# Side-chain swaps in a nanobody against an ASCH domain-containing protein

The target is an ASCH domain-containing protein from *Methanobrevibacter*.

Target sequence: MSYKVDKPVNVIKFHKKYYLKMLNGDKTQTMRLARKRLDVKENDIVTAVFPGWDKTLKIKILKIGYKQAKSITDDDAKREGFLTKEGLLNDLKGFYPNMDKWDRLYYYRFKVL

Starting nanobody, numbered sequentially along the chain: EVQLVESGGGLVQPGGSLRLSCAASGFTFSDYFMSWVRQAPGKGLEWIGVILDKGDALYNPSLKSLVTISRDNSKNTLYLQMNSLRAEDTATYYCARVSEESVEVRLGSLDIWGQGTTVTVSS

All structures and effects on binding described here are computed, not measured.

## Ser102→Ala

In the starting design, which is the first baseline, CDR3 residue Ser102 hydrogen-bonds through its backbone to target Lys13. The alanine variant outperforms it in silico and becomes the baseline. The backbone bond persists, and nanobody framework residue Glu46 gains a contact with target Val5. The hydroxyl appears dispensable, although the local contacts do not explain the gain.

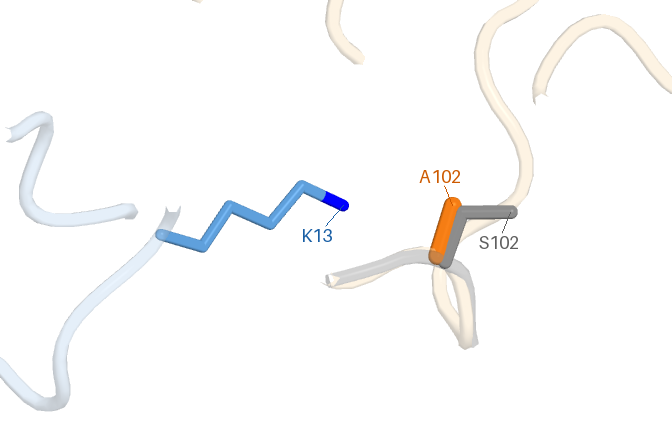
Ser102→Ala beside target Lys13, with the old side chain in gray, the new one in orange and the target in blue. The close-ups each come from a single predicted structure, whose polar contacts are dashed; a bond that most other predictions lack is treated as absent in the text.

## Lys54→Gly

Lys54, in CDR2, rests against target Gly52 and Asp54. Swapping it for glycine is predicted to be very harmful, and lysine stays. No reliable bound arrangement emerges. Glycine removes the side chain and loosens the backbone, either of which could weaken the modelled hold on this target loop.

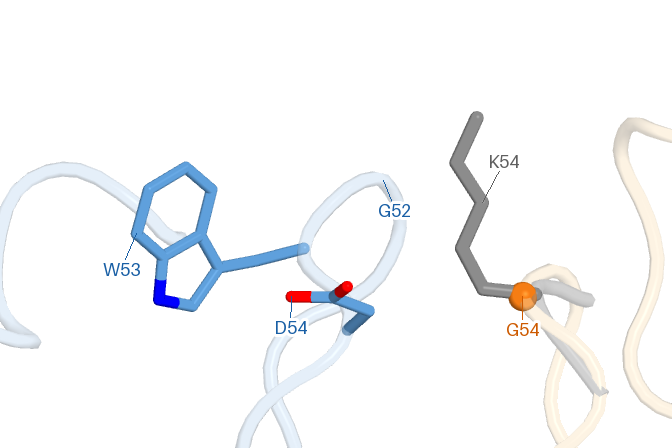
Lys54→Gly with target Gly52, Trp53 and Asp54.

## Glu104→Tyr

In CDR3, Glu104 lies against target Leu38 and Asp39 and hydrogen-bonds to the Asp39 backbone. With tyrosine here, the design underperforms the baseline by a wide margin in silico and is set aside. The complex cannot be modelled with confidence. A bulky, neutral ring probably cannot reproduce the carboxylate's bond to the target backbone.

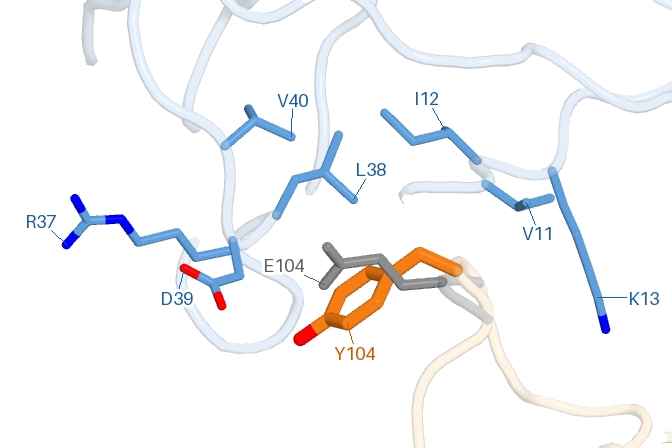
Glu104→Tyr among target residues including Lys13, Leu38 and Asp39.

## Glu104→Trp

Tryptophan next replaces the same glutamate, with its packing on target Leu38 and Asp39 and its backbone partner in Asp39. The prediction is strongly unfavorable, leaving the baseline unchanged. The nanobody's placement is uncertain, but the indole may be too large, and it has no oxygen to accept a hydrogen bond.

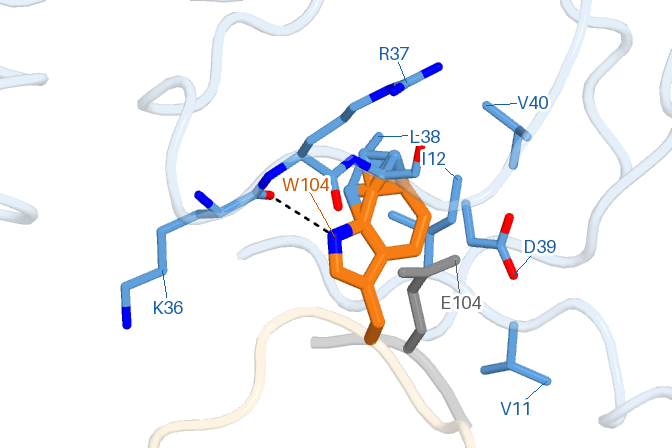
Glu104→Trp near target Val11, Ile12 and the stretch from Lys36 to Val40.

## Ser99→Thr

Ser99 of CDR3 uses its backbone to hydrogen-bond to target Lys13. Threonine, which adds a methyl group, underperforms in silico and is not kept. The bond to Lys13 survives, while the contact between nanobody Glu46 and target Val5 disappears. Branching close to the backbone may shift the loop, though the contacts at position 99 offer no explanation.

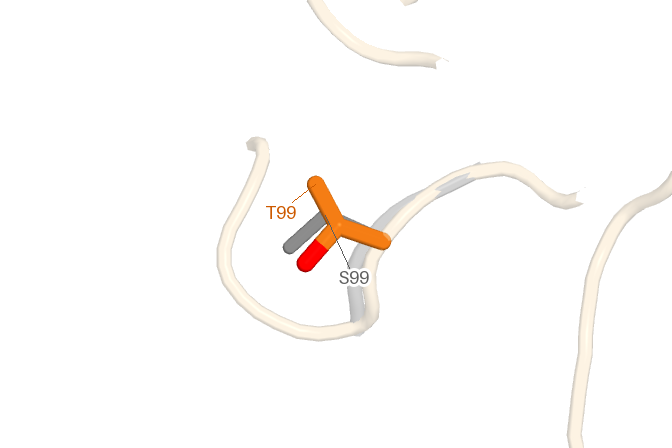
Ser99→Thr, with no target residue near enough to be drawn.

## Asp53→Glu

The side chain of CDR2 residue Asp53 hydrogen-bonds to the backbone of target Gly52. Lengthening it to glutamate is predicted to do substantial harm, so aspartate remains. The variant yields no dependable model of the complex. Since the charge is unchanged, the result suggests that reach matters: an extra methylene may carry the carboxylate past its partner.

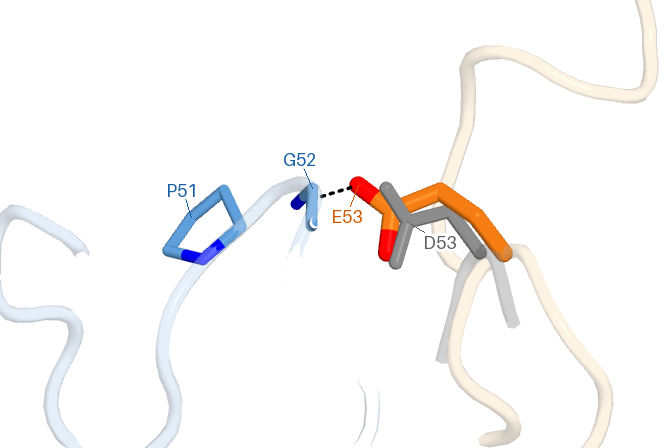
Asp53→Glu next to target Pro51 and Gly52.

## Phe33→Met

Phe33, in CDR1, packs against target Lys13, Val49 and Pro51. In silico, the methionine variant falls far below the baseline and is dropped. Its binding geometry is unresolved. Methionine is also hydrophobic, but its flexible chain probably covers this patch less well than a flat phenyl ring.

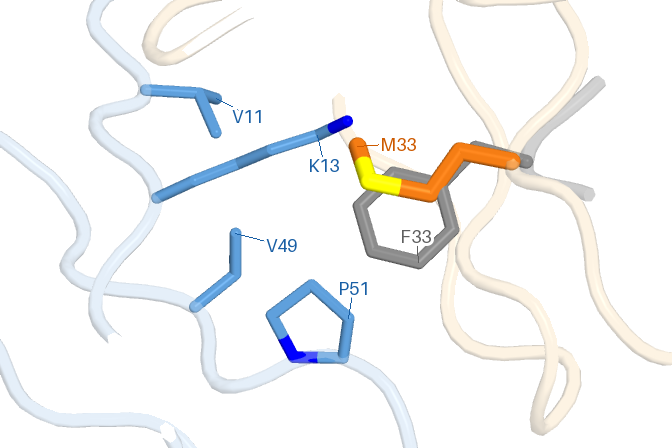
Phe33→Met with target Val11, Lys13, Val49 and Pro51.

## Glu104→Pro

This swap puts proline where CDR3's Glu104 touches target Leu38 and bonds to the Asp39 backbone. It is predicted to be severely harmful and is not adopted. No trustworthy structure results. Proline lacks the carboxylate and also constrains the backbone, which could disturb the neighboring residues that pair with the target strand.

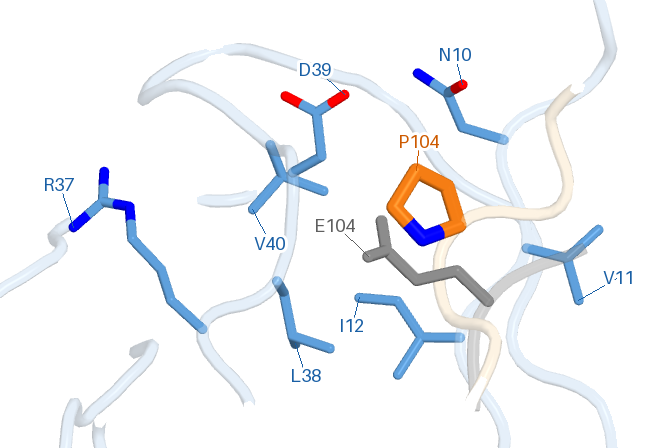
Glu104→Pro amid target Asn10 to Ile12 and Arg37 to Val40.

## Ala102→Gln

The baseline's Ala102 meets the target only through a backbone hydrogen bond to Lys13. Glutamine at this CDR3 position underperforms heavily in silico, and alanine is retained. The nanobody cannot be placed reliably. A longer polar side chain may be awkward for the loop, but the known contact does not account for so large a loss.

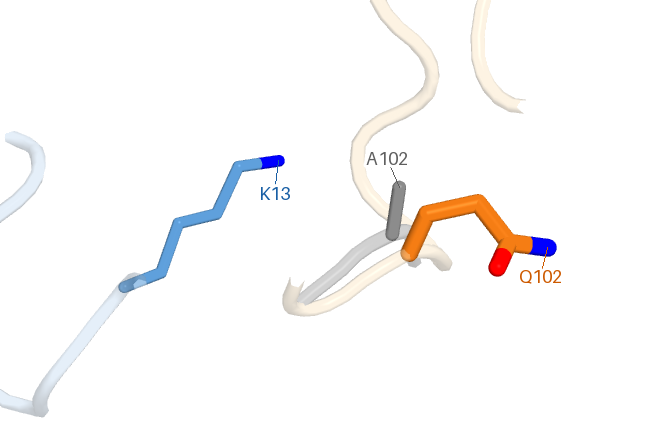
Ala102→Gln alongside target Lys13.

## Ala102→Tyr

Tyrosine now takes the place of Ala102, whose backbone bonds to target Lys13. The swap is predicted to be harmful, though less so than glutamine, and the baseline stands. Tyr102 keeps the backbone bond. Alanine thus leads the residues tried here, yet size alone cannot be the reason, because tyrosine is larger than glutamine.

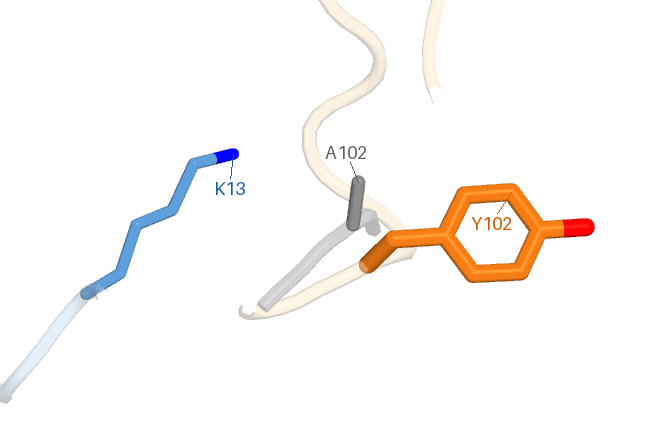
Ala102→Tyr alongside target Lys13.

## Glu104→Ile

Isoleucine offers a branched hydrocarbon in place of Glu104, which contacts target Leu38 and Asp39. This variant greatly underperforms in silico and is discarded. With no credible bound model, the reason is an inference: hydrophobic contact with Leu38 seems unable to replace the hydrogen bond to the Asp39 backbone.

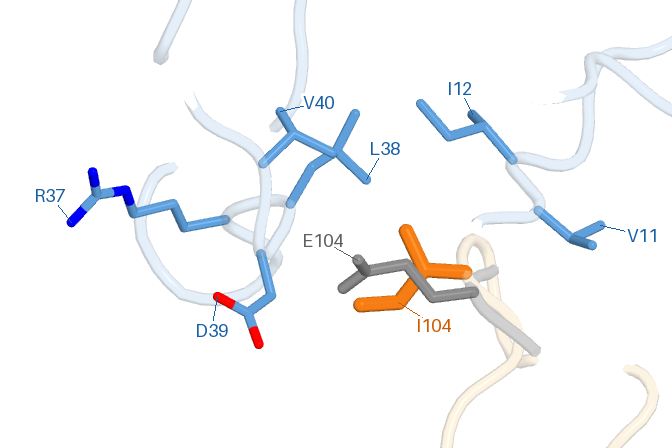
Glu104→Ile with target Val11, Ile12 and Arg37 to Val40.

## Val103→Asp

Val103 of CDR3 pairs backbone to backbone with target Lys13. Aspartate is predicted to be helpful and joins Ala102 in the baseline. Asp103 preserves the pairing, forms salt bridges with target Arg32 and Lys36, and packs against Lys36. Elsewhere, the backbone of nanobody Glu101 bonds to Lys36, and nanobody Asp53 touches target Pro51. The gain probably comes from giving a basic patch the countercharge that valine cannot supply.

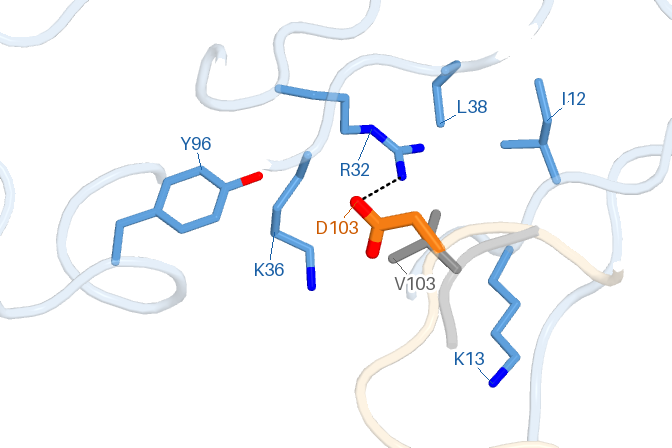
Val103→Asp among target residues including Lys13, Arg32 and Lys36.

## Leu107→Ile

Further along CDR3, Leu107 sits against target Asp6, and their backbones share a hydrogen bond. The isoleucine variant outperforms the baseline in silico and is carried forward. Ile107 keeps these interactions, adds a hydrogen bond from its backbone to Asp6, and reaches target Tyr3. Nanobody Leu45 regains a contact with Tyr3 seen in the starting design, while nanobody Asp53 loses its contact with target Pro51. Moving the branch point plausibly improves the fit to the target's N-terminal segment.

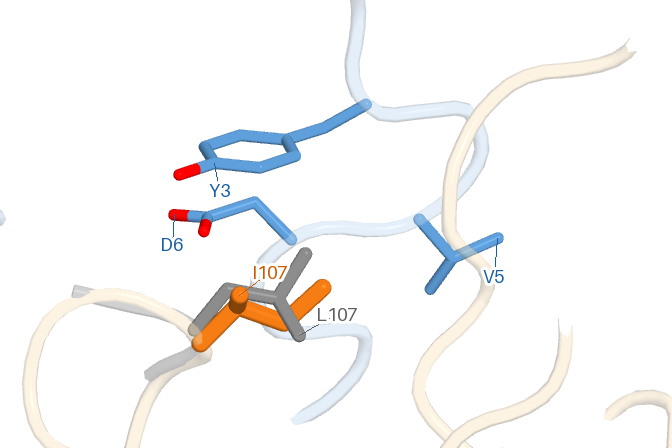
Leu107→Ile with target Tyr3, Val5 and Asp6.

## Val105→Glu

Val105, in CDR3, engages target Val11 through both packing and a hydrogen bond between backbones. Glutamate is predicted to be highly damaging, so valine stays. No convincing complex is obtained. A charge against this nonpolar strand residue would probably be costly to strip of water, and could unsettle the backbone pairing.

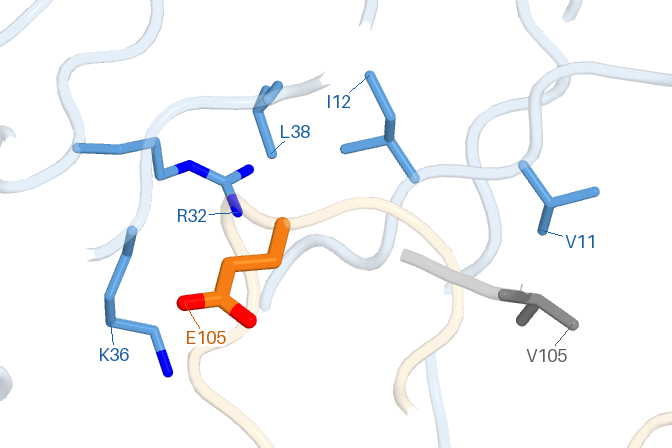
Val105→Glu laid onto the baseline's pose, with target Val11, Ile12, Arg32, Lys36 and Leu38.

## Phe33→Trp

Tryptophan enlarges the CDR1 ring that lies on target Lys13, Val49 and Pro51. The variant underperforms sharply in silico, and Phe33 is kept. Its contacts cannot be assigned with confidence. Aromatic character appears insufficient, perhaps because the patch accommodates a phenyl ring but not the wider indole.

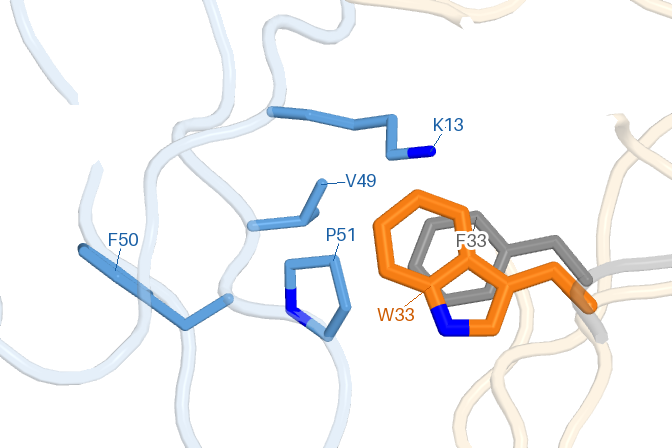
Phe33→Trp with target Lys13, Val49, Phe50 and Pro51.

## Glu104→Leu

In the current baseline, Glu104 forms a salt bridge with target Lys7 as well as touching Leu38 and Asp39 and bonding to the latter's backbone. Leucine brings a large predicted loss and is rejected. The bound arrangement is again uncertain. Because leucine is close to glutamate in size, the missing carboxylate is a likelier cause than bulk.

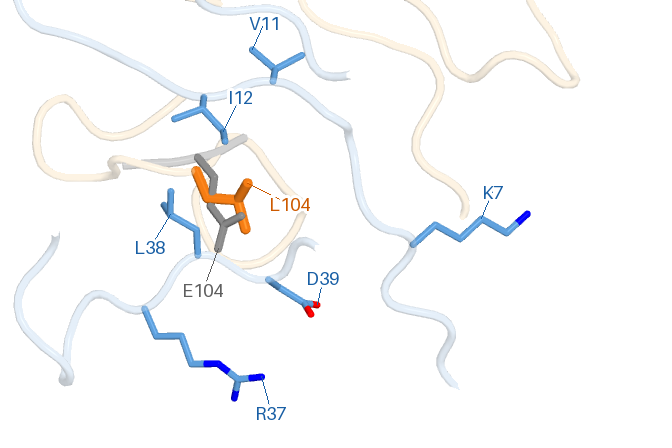
Glu104→Leu among target residues including Lys7, Leu38 and Asp39.

## Glu104→Pro with Asp103 and Ile107 present

Proline is tried again, now replacing a Glu104 that reaches target Lys7 in addition to Leu38 and Asp39. In silico it trails far behind the baseline, which is unchanged. There is no well-defined complex. The acidic Asp103 next door evidently does not make the glutamate replaceable by proline.

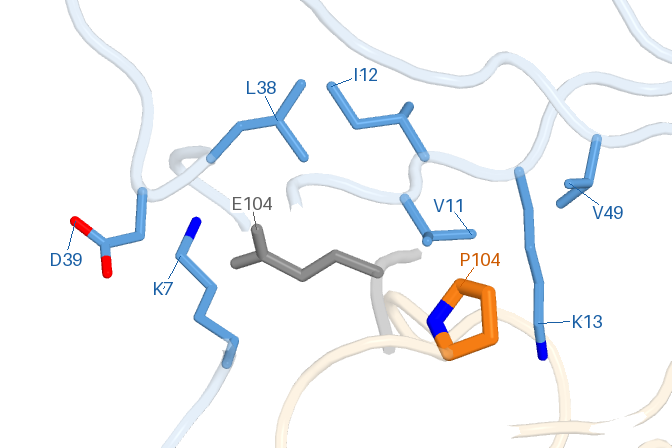
Glu104→Pro laid onto the baseline's pose, near target residues including Lys7, Leu38 and Asp39.

## Phe33→Met with Asp103 and Ile107 present

Methionine also returns in this background, where Phe33 still covers target Lys13, Val49 and Pro51. The swap is predicted to be very harmful and is not retained. This time the contacts can be read: Met33 touches Val49 but neither Lys13 nor Pro51. A new hydrogen bond from the backbone of nanobody Glu100 to Lys13 apparently fails to offset the reduced packing.

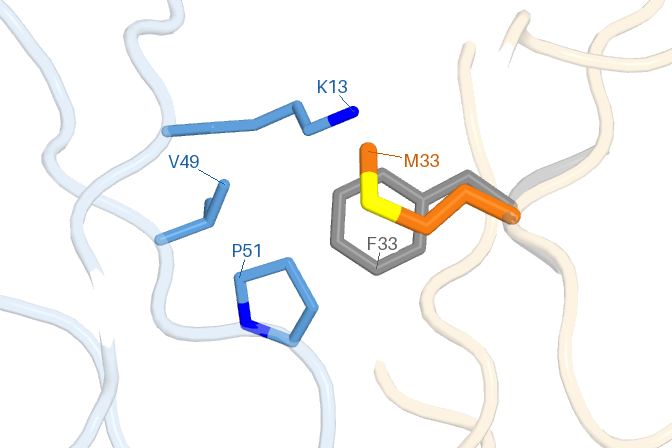
Phe33→Met with target Lys13, Val49 and Pro51.

## Ser102→Ala/Val103→Asp/Leu107→Ile

The best design of the series carries Ser102→Ala/Val103→Asp/Leu107→Ile. It far outperforms the starting nanobody in silico, although its interface is predicted with only moderate confidence.

Final sequence: EVQLVESGGGLVQPGGSLRLSCAASGFTFSDYFMSWVRQAPGKGLEWIGVILDKGDALYNPSLKSLVTISRDNSKNTLYLQMNSLRAEDTATYYCARVSEEADEVRIGSLDIWGQGTTVTVSS

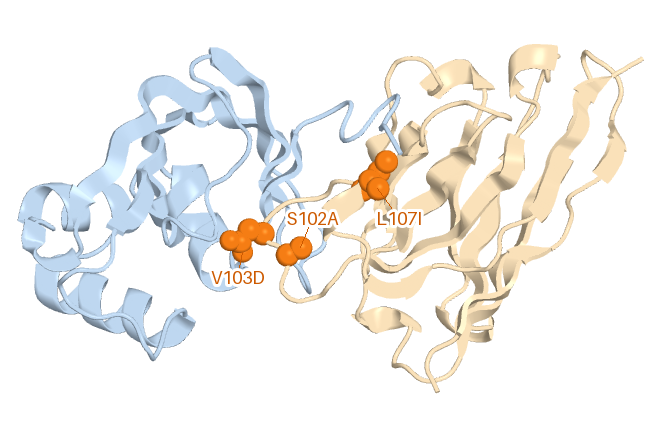
The whole final complex, with the target in pale blue, the nanobody in pale orange and the side chains that differ from the start as orange spheres.

## What the predictions favor against this target

The predictions favor a CDR3 whose backbone pairs with target Lys13, Val11 and Asp6 through positions 103, 105 and 107, with side chains matched to their surroundings. That means aspartate at 103 for target Arg32 and Lys36, glutamate at 104 for target Lys7 and the Asp39 backbone, nonpolar valine at 105 against target Val11, and isoleucine at 107 against target Tyr3. Alanine is preferred at 102 and serine at 99, for reasons the contacts leave open.

Outside CDR3, the favored nanobody keeps a phenyl ring at 33 over target Lys13, Val49 and Pro51, with the short Asp53 and the long Lys54 at the target loop around Gly52. Its Arg106 forms a salt bridge with target Asp6, and framework residues Leu45 to Trp47 line the target's N-terminal segment, but no variant tests these positions.

The swaps to avoid, on these predictions, are aromatic, aliphatic or proline replacements of Glu104, glutamate at 53 or 105, methionine or tryptophan at 33, glycine at 54 and glutamine at 102. Tyrosine at 102 and threonine at 99 carry smaller but clear predicted costs.